An antibody Fv modelled against a VapC toxin

The target was a VapC family toxin from a type II toxin-antitoxin system of Cyclobacterium. The binder was an antibody Fv, with residues numbered sequentially along each chain.

Target sequence: MKYLIDTHILLWYMVGDNRITQDTQTKIENIDNTVFLSNASLWEIAIKLNIGKLKLKGSLTDLEEYLNQKGFIILEFNFEDLETLQTLPFHHQDPFDRMIVSQAKSKSLEIITNDIQVLKYFG

Starting design: VH: QVQLVQSGAEVKKPGASVKVSCKASGYTFTDYYLSWVRQAPGQGLEWMGWIHPKRGVANYAQKLQGRVTMTTDTSTSTAYMELRSLRSDDTAVYYCARRKGRFSTELLLWGRGTLVTVSS VL: DIQMTQSPSSVSASVGDRVTITCRASQGFDDDLAWYQQKPGKAPKLLIYAADNLESGVPSRFSGSGSGTDFTLTISSLQPEDFATYYCQQEFNGRDTFGGGTKVEIK

Predicted complex (target, then binder):
Amino acid sequence: MKYLIDTHILLWYMVGDNRITQDTQTKIENIDNTVFLSNASLWEIAIKLNIGKLKLKGSLTDLEEYLNQKGFIILEFNFEDLETLQTLPFHHQDPFDRMIVSQAKSKSLEIITNDIQVLKYFG
Amino acid sequence: QVQLVQSGAEVKKPGASVKVSCKASGYTFTDYYLSWVRQAPGQGLEWMGWIHPKRGVANYAQKLQGRVTMTTDTSTSTAYMELRSLRSDDTAVYYCARRKGRFSTELLLWGRGTLVTVSS
Amino acid sequence: DIQMTQSPSSVSASVGDRVTITCRASQGFDDDLAWYQQKPGKAPKLLIYAADNLESGVPSRFSGSGSGTDFTLTISSLQPEDFATYYCQQEFNGRDTFGGGTKVEIK
């Protein structure tokens, strides 16, 4: 299966937060699955670190090594993704979530999220 | 089953060294830092340090700098803590513990502890 | 390193009592404070992570609160299995610090 995780799923996974369900953890850790992470999520994390809304107990170098070790594939957006974003219904205003949704749709990836607003784009 | 299994109790004389082992099972050993925490009889918990299991980089409590060495063997999923130049006040139960997540500090998974007695 | 001052050092209480334990950090860093329970002869058990989140399997009578430098563990109605020693823990600059512990004893 090919999955795209949203930013809060990544953050919860990284700190071992119990809001990660066992099903989600299994999907991420199964070697037969391909798990993507959007560069929009990395951008959002960098912004949150800069403004003090997020603190990581480790360096950005440690984060990069961890993502590689876990086999996350970084997904860069392209113009096909932007075309999808341009026509995306406006269920909420979070620009990072909307980019992630656009990438999931244009690349036919199954999104992993618990955000009801994000799920509306697929319903 | 997810667990940390520690080596057995040891009795040492002052000036000796002790090396305690901690074998991990049921999870990917290299995903989590391992910490060592000791507790003298009737006393509180004292953090000793942590080790990055893949890189072998450790961070030690300032009080123990120069006397402690933490290592790992990823092929056996085993961590080691060696404390040198033992004194009677090093008598304690030594725990290994794994963090809840890679980027958190909470210690979720604990070994049962290893009693080290230092007596003259 | 930060210092973690835990109070009281002990409390005598009866089953059904509300028990409050405080932990004060010497400087405020973040709200990533943990609470542990330890019974004699056993390893510590994580109760609360990130100041106010219950670990899986921990009864709802336990709650955590606080931010900055001042944190509280509350047991809303003490049960016989709750007589134990409780520790807070936080990390600063890559080094962990535990509080001195609070022993909850039967009255």
């Amino acid at each position: 299966m090919k999955y795209l995780i949203d930013t809060h799923i990544l953050l919860w996974y990284m700190v071992g937060d119990n809001r990660i369900t066992q099903d989600t953890q299994t999907k991420i850790e199964n070697i037969d699955n391909t798990v993507f992470l959007s560069n929009a999520s990395l951008w959002e994390i960098a912004i949150k670190l800069n403004i003090g809304k997020l603190k990581l107990k480790g360096s950005l170098t440690d984060l990069e090594e961890y993502l590689n070790q876990k086999g996350f594939i970084i997904l860069e957006f392209n113009f096909e993704d932007l075309e999808t974003l341009q026509t995306l219904p406006f269920h909420h205003q979070d620009p990072f979530d909307r980019m992630i949704v656009s990438q999931a749709k244009s690349k036919s990836l199954e999104i992993i999220t618990n955000d009801i607003q994000v799920l509306k784009y697929f319903g | 089953q997810v667990q940390l299994v520690q080596s057995g109790a040891e009795v040492k004389k002052p000036g000796a060294s002790v090396k305690v082992s901690c074998k991990a099972s049921g999870y990917t050993f290299t995903d989590y830092y391992l910490s060592w925490v000791r507790q003298a009889p009737g006393q509180g918990l004292e953090w000793m340090g942590w080790i990055h299991p893949k890189r072998g980089v450790a961070n030690y409590a300032q009080k123990l700098q120069g006397r402690v060495t933490m290592t790992t063997d990823t092929s056996t999923s085993t961590a080691y803590m060696e404390l040198r130049s033992l004194r009677s006040d090093d008598t304690a139960v030594y725990y290994c513990a794994r963090r809840k997540g890679r980027f958190s500090t909470e210690l979720l998974l604990w070994g049962r502890g290893t009693l080290v007695t230092v007596s003259s | 390193d930060i210092q973690m001052t835990q109070s009281p050092s002990s409390v005598s209480a009866s089953v059904g009592d509300r028990v409050t334990i405080t932990c004060r950090a010497s400087q405020g860093f973040d709200d990533d404070l943990a609470w542990y329970q330890q019974k004699p002869g056993k390893a510590p058990k994580l109760l609360i992570y990130a100041a106010d989140n219950l670990e899986s399997g921990v009864p709802s009578r336990f709650s955590g609160s606080g931010s900055g430098t001042d944190f509280t563990l509350t047991i809303s109605s003490l049960q016989p299995e709750d007589f134990a020693t409780y520790y807070c823990q936080q990390e600063f600059n890559g080094r962990d610090t535990f509080g001195g512990g609070t022993k909850v004893e039967i009255k």

The site spanned target M14 to R19 and much of G52 to K70. It combined helical hydrophobic residues (M14, V15, L63, Y66), acidic residues (D17, D62, E65) and a lysine-rich loop (K53, K55, K57). Every structure and change in binding described here was computed, with nothing measured in the lab. Each variant was built on, and compared with, the best design so far, called the working design.

1. With heavy-chain R102Y and light-chain D32S/Y49H, predicted engagement with the target faded sharply. Heavy-chain R102 had lain against target Y66 and bonded to the M14 backbone. Light-chain Y49 had hydrogen-bonded to target D17 and N18, while D32 had no stable contact. The variant could not be placed reliably, and no single mutation could be blamed.

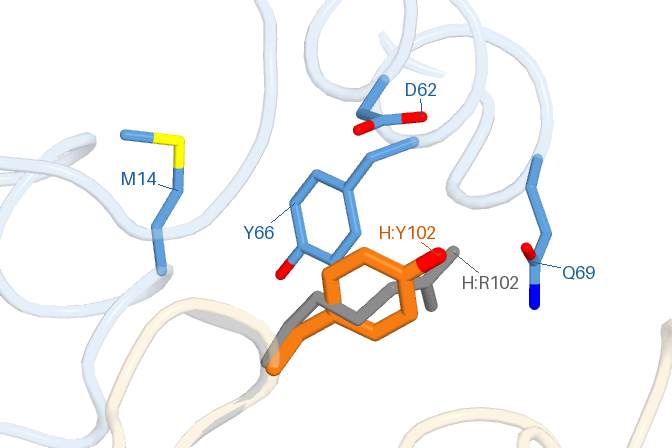
Heavy-chain R102Y beside target M14, D62, Y66 and Q69, with the old side chain gray, the new one orange and target residues blue. Dashes in these pictures mark polar contacts in a single prediction; some don't hold up in repeat predictions, and the text doesn't count them.

2. Light-chain Y49F appeared highly detrimental to predicted binding. This framework tyrosine had rested on target D17 and N18, hydrogen-bonding to D17 and the N18 backbone. Phenylalanine lacks only the hydroxyl, yet no dependable complex emerged, suggesting that this polar loop needed the hydrogen bonds as well as the ring.

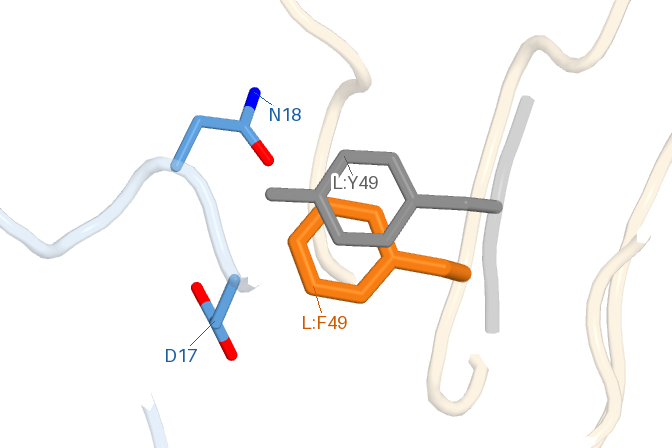
Light-chain Y49F beside target D17 and N18.

3. The variant with heavy-chain H52N/R99Y and light-chain F92Y behaved as a greatly improved binder in the predictions and became the working design. In CDR-H3, R99 had only grazed target K57, whereas Y99 packed against it, plausibly replacing charge repulsion with a ring suited to lysine. Light-chain Y92 newly brushed target K55, heavy-chain position 52 still lacked a stable contact, and heavy-chain K54 gained a hydrogen bond to target Q69. Credit belonged to the mutations as a set.

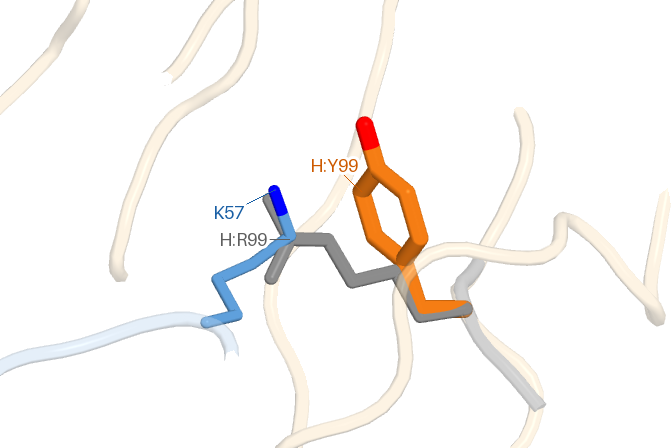
Heavy-chain R99Y beside target K57, with the old binder laid onto the new pose.

4. With light-chain N53V, predicted affinity stayed about where it was. In CDR-L2, valine packed against target R19, which asparagine had only skimmed, and heavy-chain Y33 gained a hydrogen bond to the target G58 backbone. Neither brought a clear benefit, so the working design was unchanged.

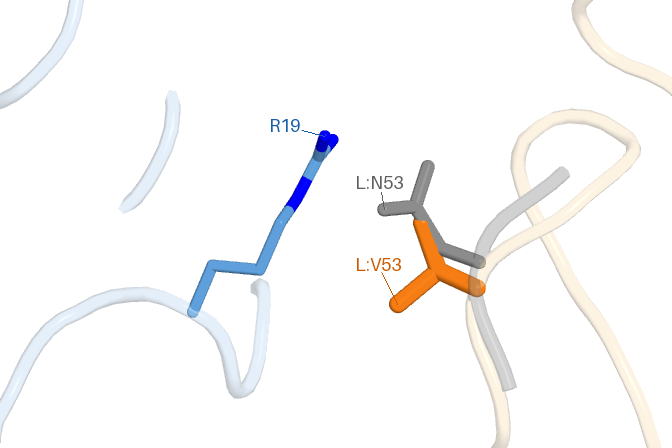
Light-chain N53V beside target R19.

5. The predicted affinity conferred by heavy-chain Y33F roughly equalled that of the working design, which was retained. In CDR-H1, tyrosine had packed on target K57, and phenylalanine covered K57 and G58. Heavy-chain W50 and Y99 and light-chain D96 also made new contacts with that lysine. The hydroxyl seemed dispensable here.

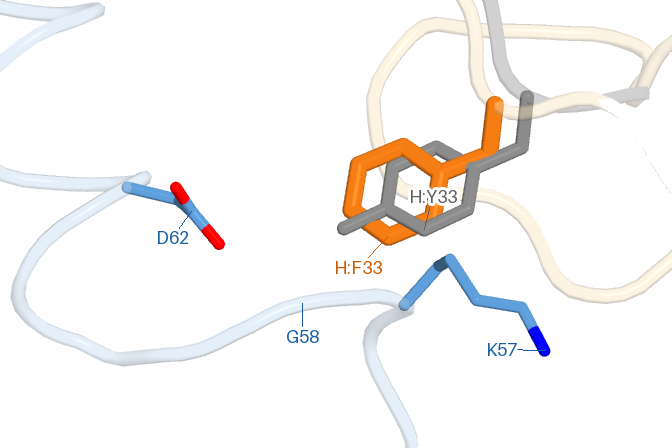
Heavy-chain Y33F beside target K57, G58 and D62.

6. The heavy-chain F103L variant's predicted engagement weakened, and it was dropped. This CDR-H3 phenylalanine had nestled among target M14, L56, D62, L63 and Y66. Leucine preserved the backbone bonds to M14 and K57 but no longer reached D62 or Y66. The smaller side chain probably underfilled the pocket, despite new contacts elsewhere with target K55 and K57.

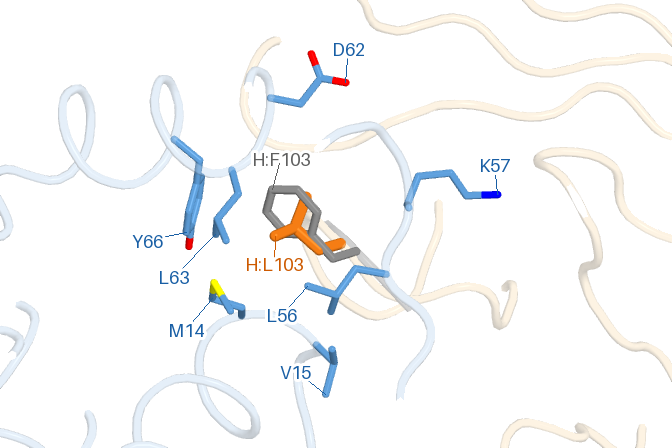
Heavy-chain F103L among target M14, L56, D62, L63 and Y66.

7. Heavy-chain R55H appeared inconsequential for predicted binding and was not kept. In CDR-H2, arginine's salt bridge to target D62 gave way to a histidine hydrogen bond with E65. This acidic helix face apparently accepted either polar partner.

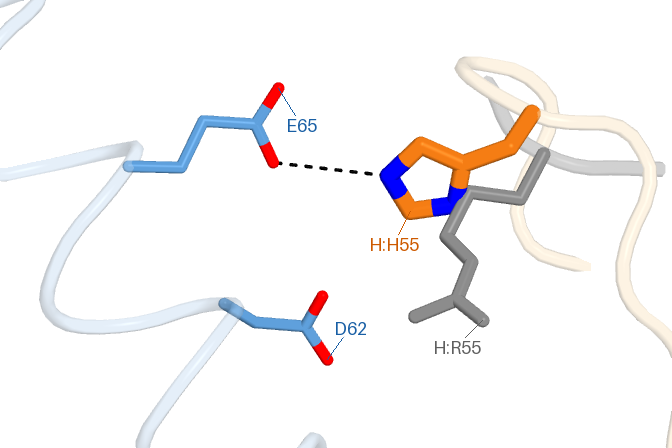
Heavy-chain R55H beside target D62 and E65.

8. Variant heavy-chain K100L behaved as a badly compromised binder in the predictions. The CDR-H3 lysine had hydrogen-bonded to target N18 and the G16 backbone, while leucine merely grazed V15 and G16. Heavy-chain R102 and F103 also lost their backbone bonds to target M14, and K54 its bond to Q69. Although new hydrogen bonds formed elsewhere, the lysine's amino group seemed necessary to seat the loop.

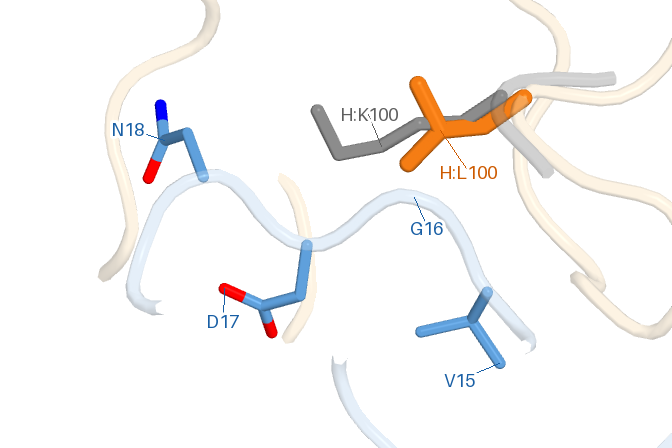
Heavy-chain K100L beside target V15, G16, D17 and N18.

9. With light-chain N53I, predicted affinity held level, leaving the working design in place. Like valine, isoleucine turned a glancing touch on target R19 into packing. Extra hydrophobic bulk against this arginine apparently offered little.

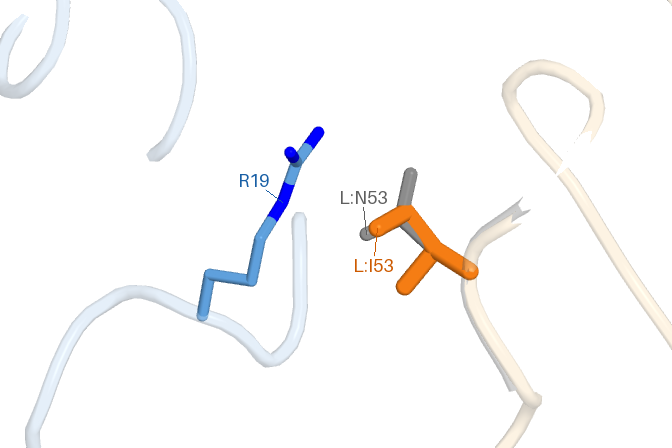
Light-chain N53I beside target R19.

10. The predicted affinity conferred by heavy-chain S104T and light-chain F29L/E91I trailed far behind that of the working design. Heavy-chain S104 had sat against target V15. Light-chain F29 had packed on target K55, to which the E91 backbone had hydrogen-bonded. Crowding near V15 or poorer support for the lysine-rich loop was possible, but without a trustworthy structure or separate variants, the cause remained open.

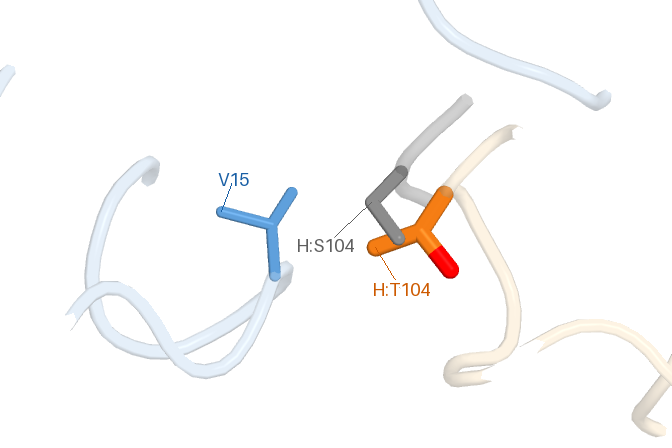
Heavy-chain S104T beside target V15.

11. The light-chain N53Y variant's predicted engagement remained steady, and it was not adopted. Tyrosine both packed on and hydrogen-bonded to target R19, where asparagine had scarcely made contact. Even this richer pairing seemed to matter little.

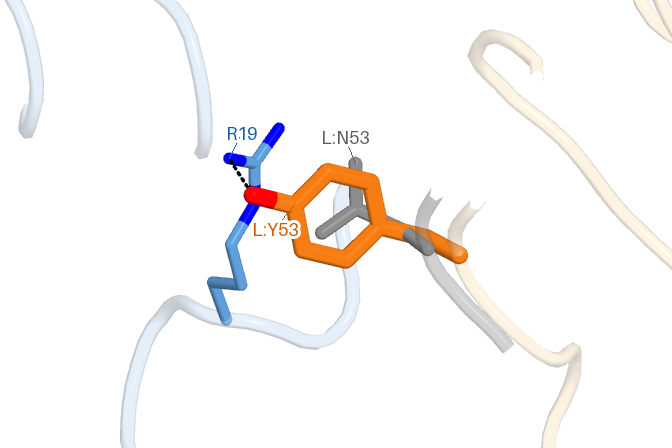
Light-chain N53Y beside target R19.

12. Heavy-chain R102E appeared beneficial to predicted binding and entered the working design. Glutamate kept arginine's backbone bond to target M14 and its packing on Y66, and added a salt bridge to K70. Reversing the charge probably turned a repulsive neighbour into a partner.

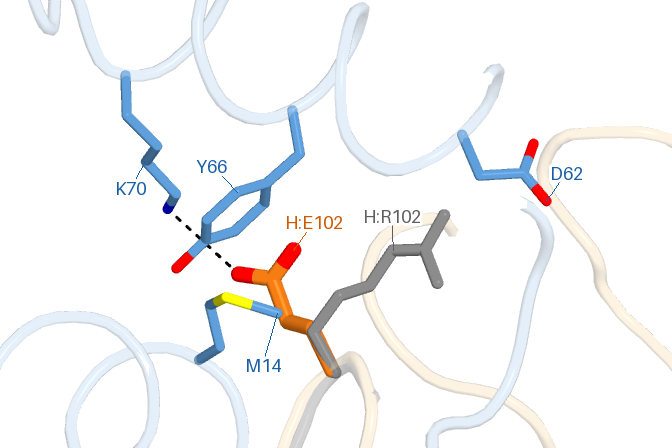
Heavy-chain R102E beside target M14, D62, Y66 and K70.

13. Variant light-chain G94D behaved as a binder equivalent to the working design in the predictions and was set aside. Neither residue at this CDR-L3 position held a stable target contact. Light-chain E91 gained a salt bridge to target K57, without evident benefit.

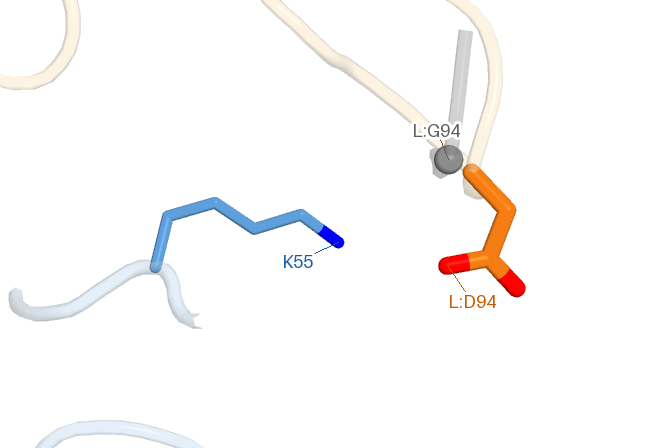
Light-chain G94D near target K55.

14. With light-chain N53V, now on the updated working design, predicted affinity again stayed much the same, so asparagine remained. It had by now been hydrogen-bonding to and packing on target R19, and valine kept only the packing. Heavy-chain T105 gained contact with target K55, while heavy-chain K100 and light-chain Y49 lost packing on target G16 and N18, respectively.

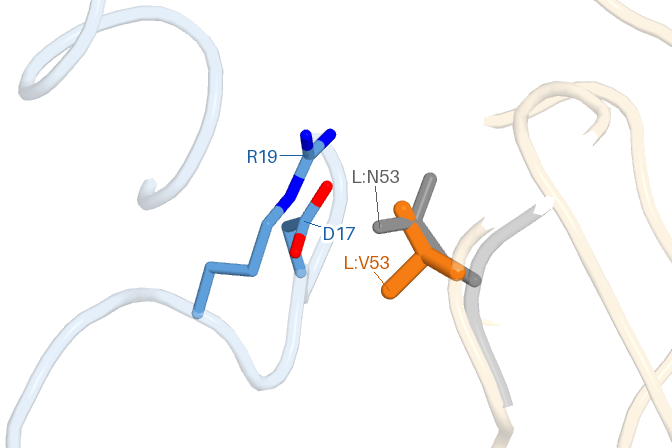
Light-chain N53V beside target D17 and R19.

15. The predicted affinity conferred by light-chain N93A about matched that of the working design, which stood. This CDR-L3 position had no lasting target contact before or after. Heavy-chain K100 lost packing on target G16, and light-chain D30 on target K53, at no clear cost.

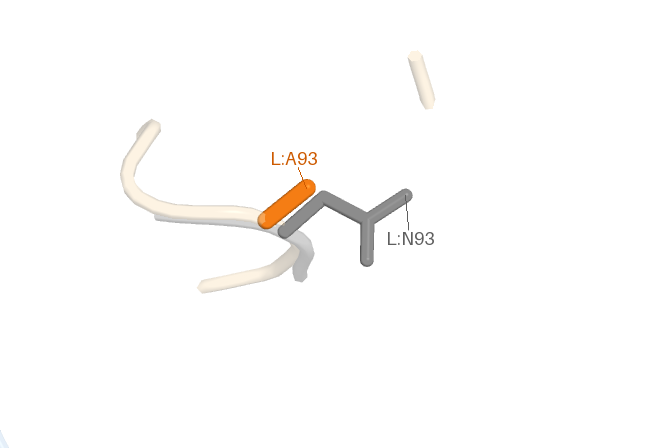
Light-chain N93A, with no target residue close enough to draw.

16. The heavy-chain Y33R variant's predicted engagement fell steeply. Tyrosine had packed on target K57 and hydrogen-bonded to the G58 backbone; with arginine, no reliable complex was obtained. Since phenylalanine had been tolerated earlier, the likely problem was losing the ring, placing a positive charge beside K57, or both.

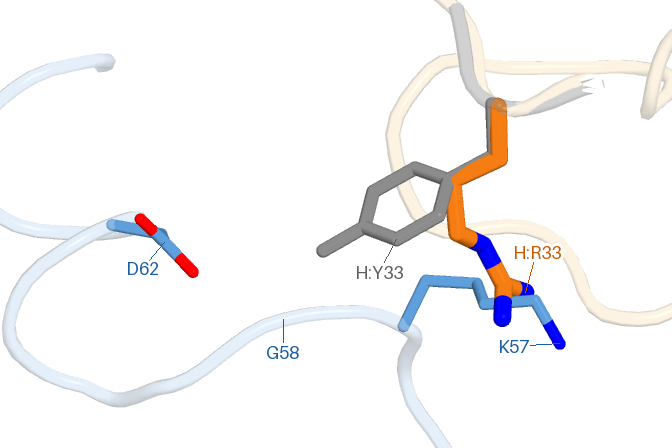
Heavy-chain Y33R near target K57, G58 and D62, with the variant laid onto the earlier design's pose.

17. Heavy-chain E106T appeared beneficial to predicted binding and was carried forward. Neither side chain at this CDR-H3 position made a stable target contact. Neighbouring T105 gained packing on target K55, but that had also happened in variant 14 without improvement, so the contacts did not explain the gain.

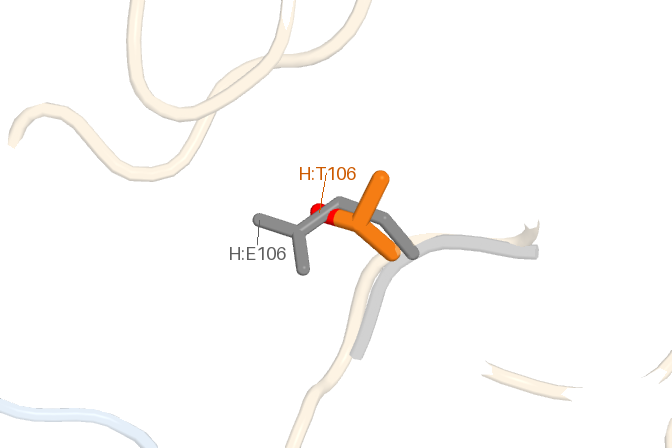
Heavy-chain E106T, with no target residue close enough to draw.

The best design carried heavy-chain H52N/R99Y/R102E/E106T and light-chain F92Y. It was predicted to bind far better than the starting design, with a confidently modelled interface.

Final design: VH: QVQLVQSGAEVKKPGASVKVSCKASGYTFTDYYLSWVRQAPGQGLEWMGWINPKRGVANYAQKLQGRVTMTTDTSTSTAYMELRSLRSDDTAVYYCARYKGEFSTTLLLWGRGTLVTVSS VL: DIQMTQSPSSVSASVGDRVTITCRASQGFDDDLAWYQQKPGKAPKLLIYAADNLESGVPSRFSGSGSGTDFTLTISSLQPEDFATYYCQQEYNGRDTFGGGTKVEIK

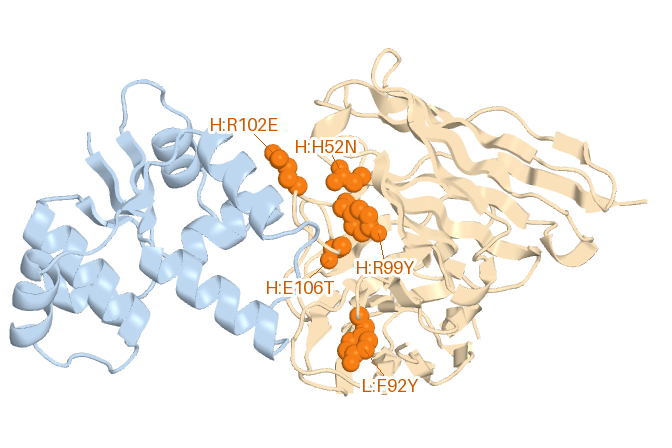
The final complex, with the target pale blue, the binder pale orange and side chains that differ from the start as orange spheres.

For this target, the predictions favored an interface centred on CDR-H3. Heavy-chain 103 did best with an aromatic ring spanning target M14, L56, D62, L63 and Y66, and heavy-chain 102 with an acid facing target K70. The target G16 to N18 loop called for hydrogen bonds from lysine at heavy-chain 100 and tyrosine at light-chain 49. Target K57 suited aromatic neighbours at heavy-chain 33 and probably 99, although the latter mutation was never tested alone. Threonine was preferred to glutamate at heavy-chain 106, for unclear reasons.

Heavy-chain 55 accepted arginine or histidine, and the mutations at light-chain 53, 93 and 94 made little difference. The predictions argued against stripping the polar groups that met the G16 to N18 loop, shrinking heavy-chain F103, or placing positive charge beside target K57 and K70.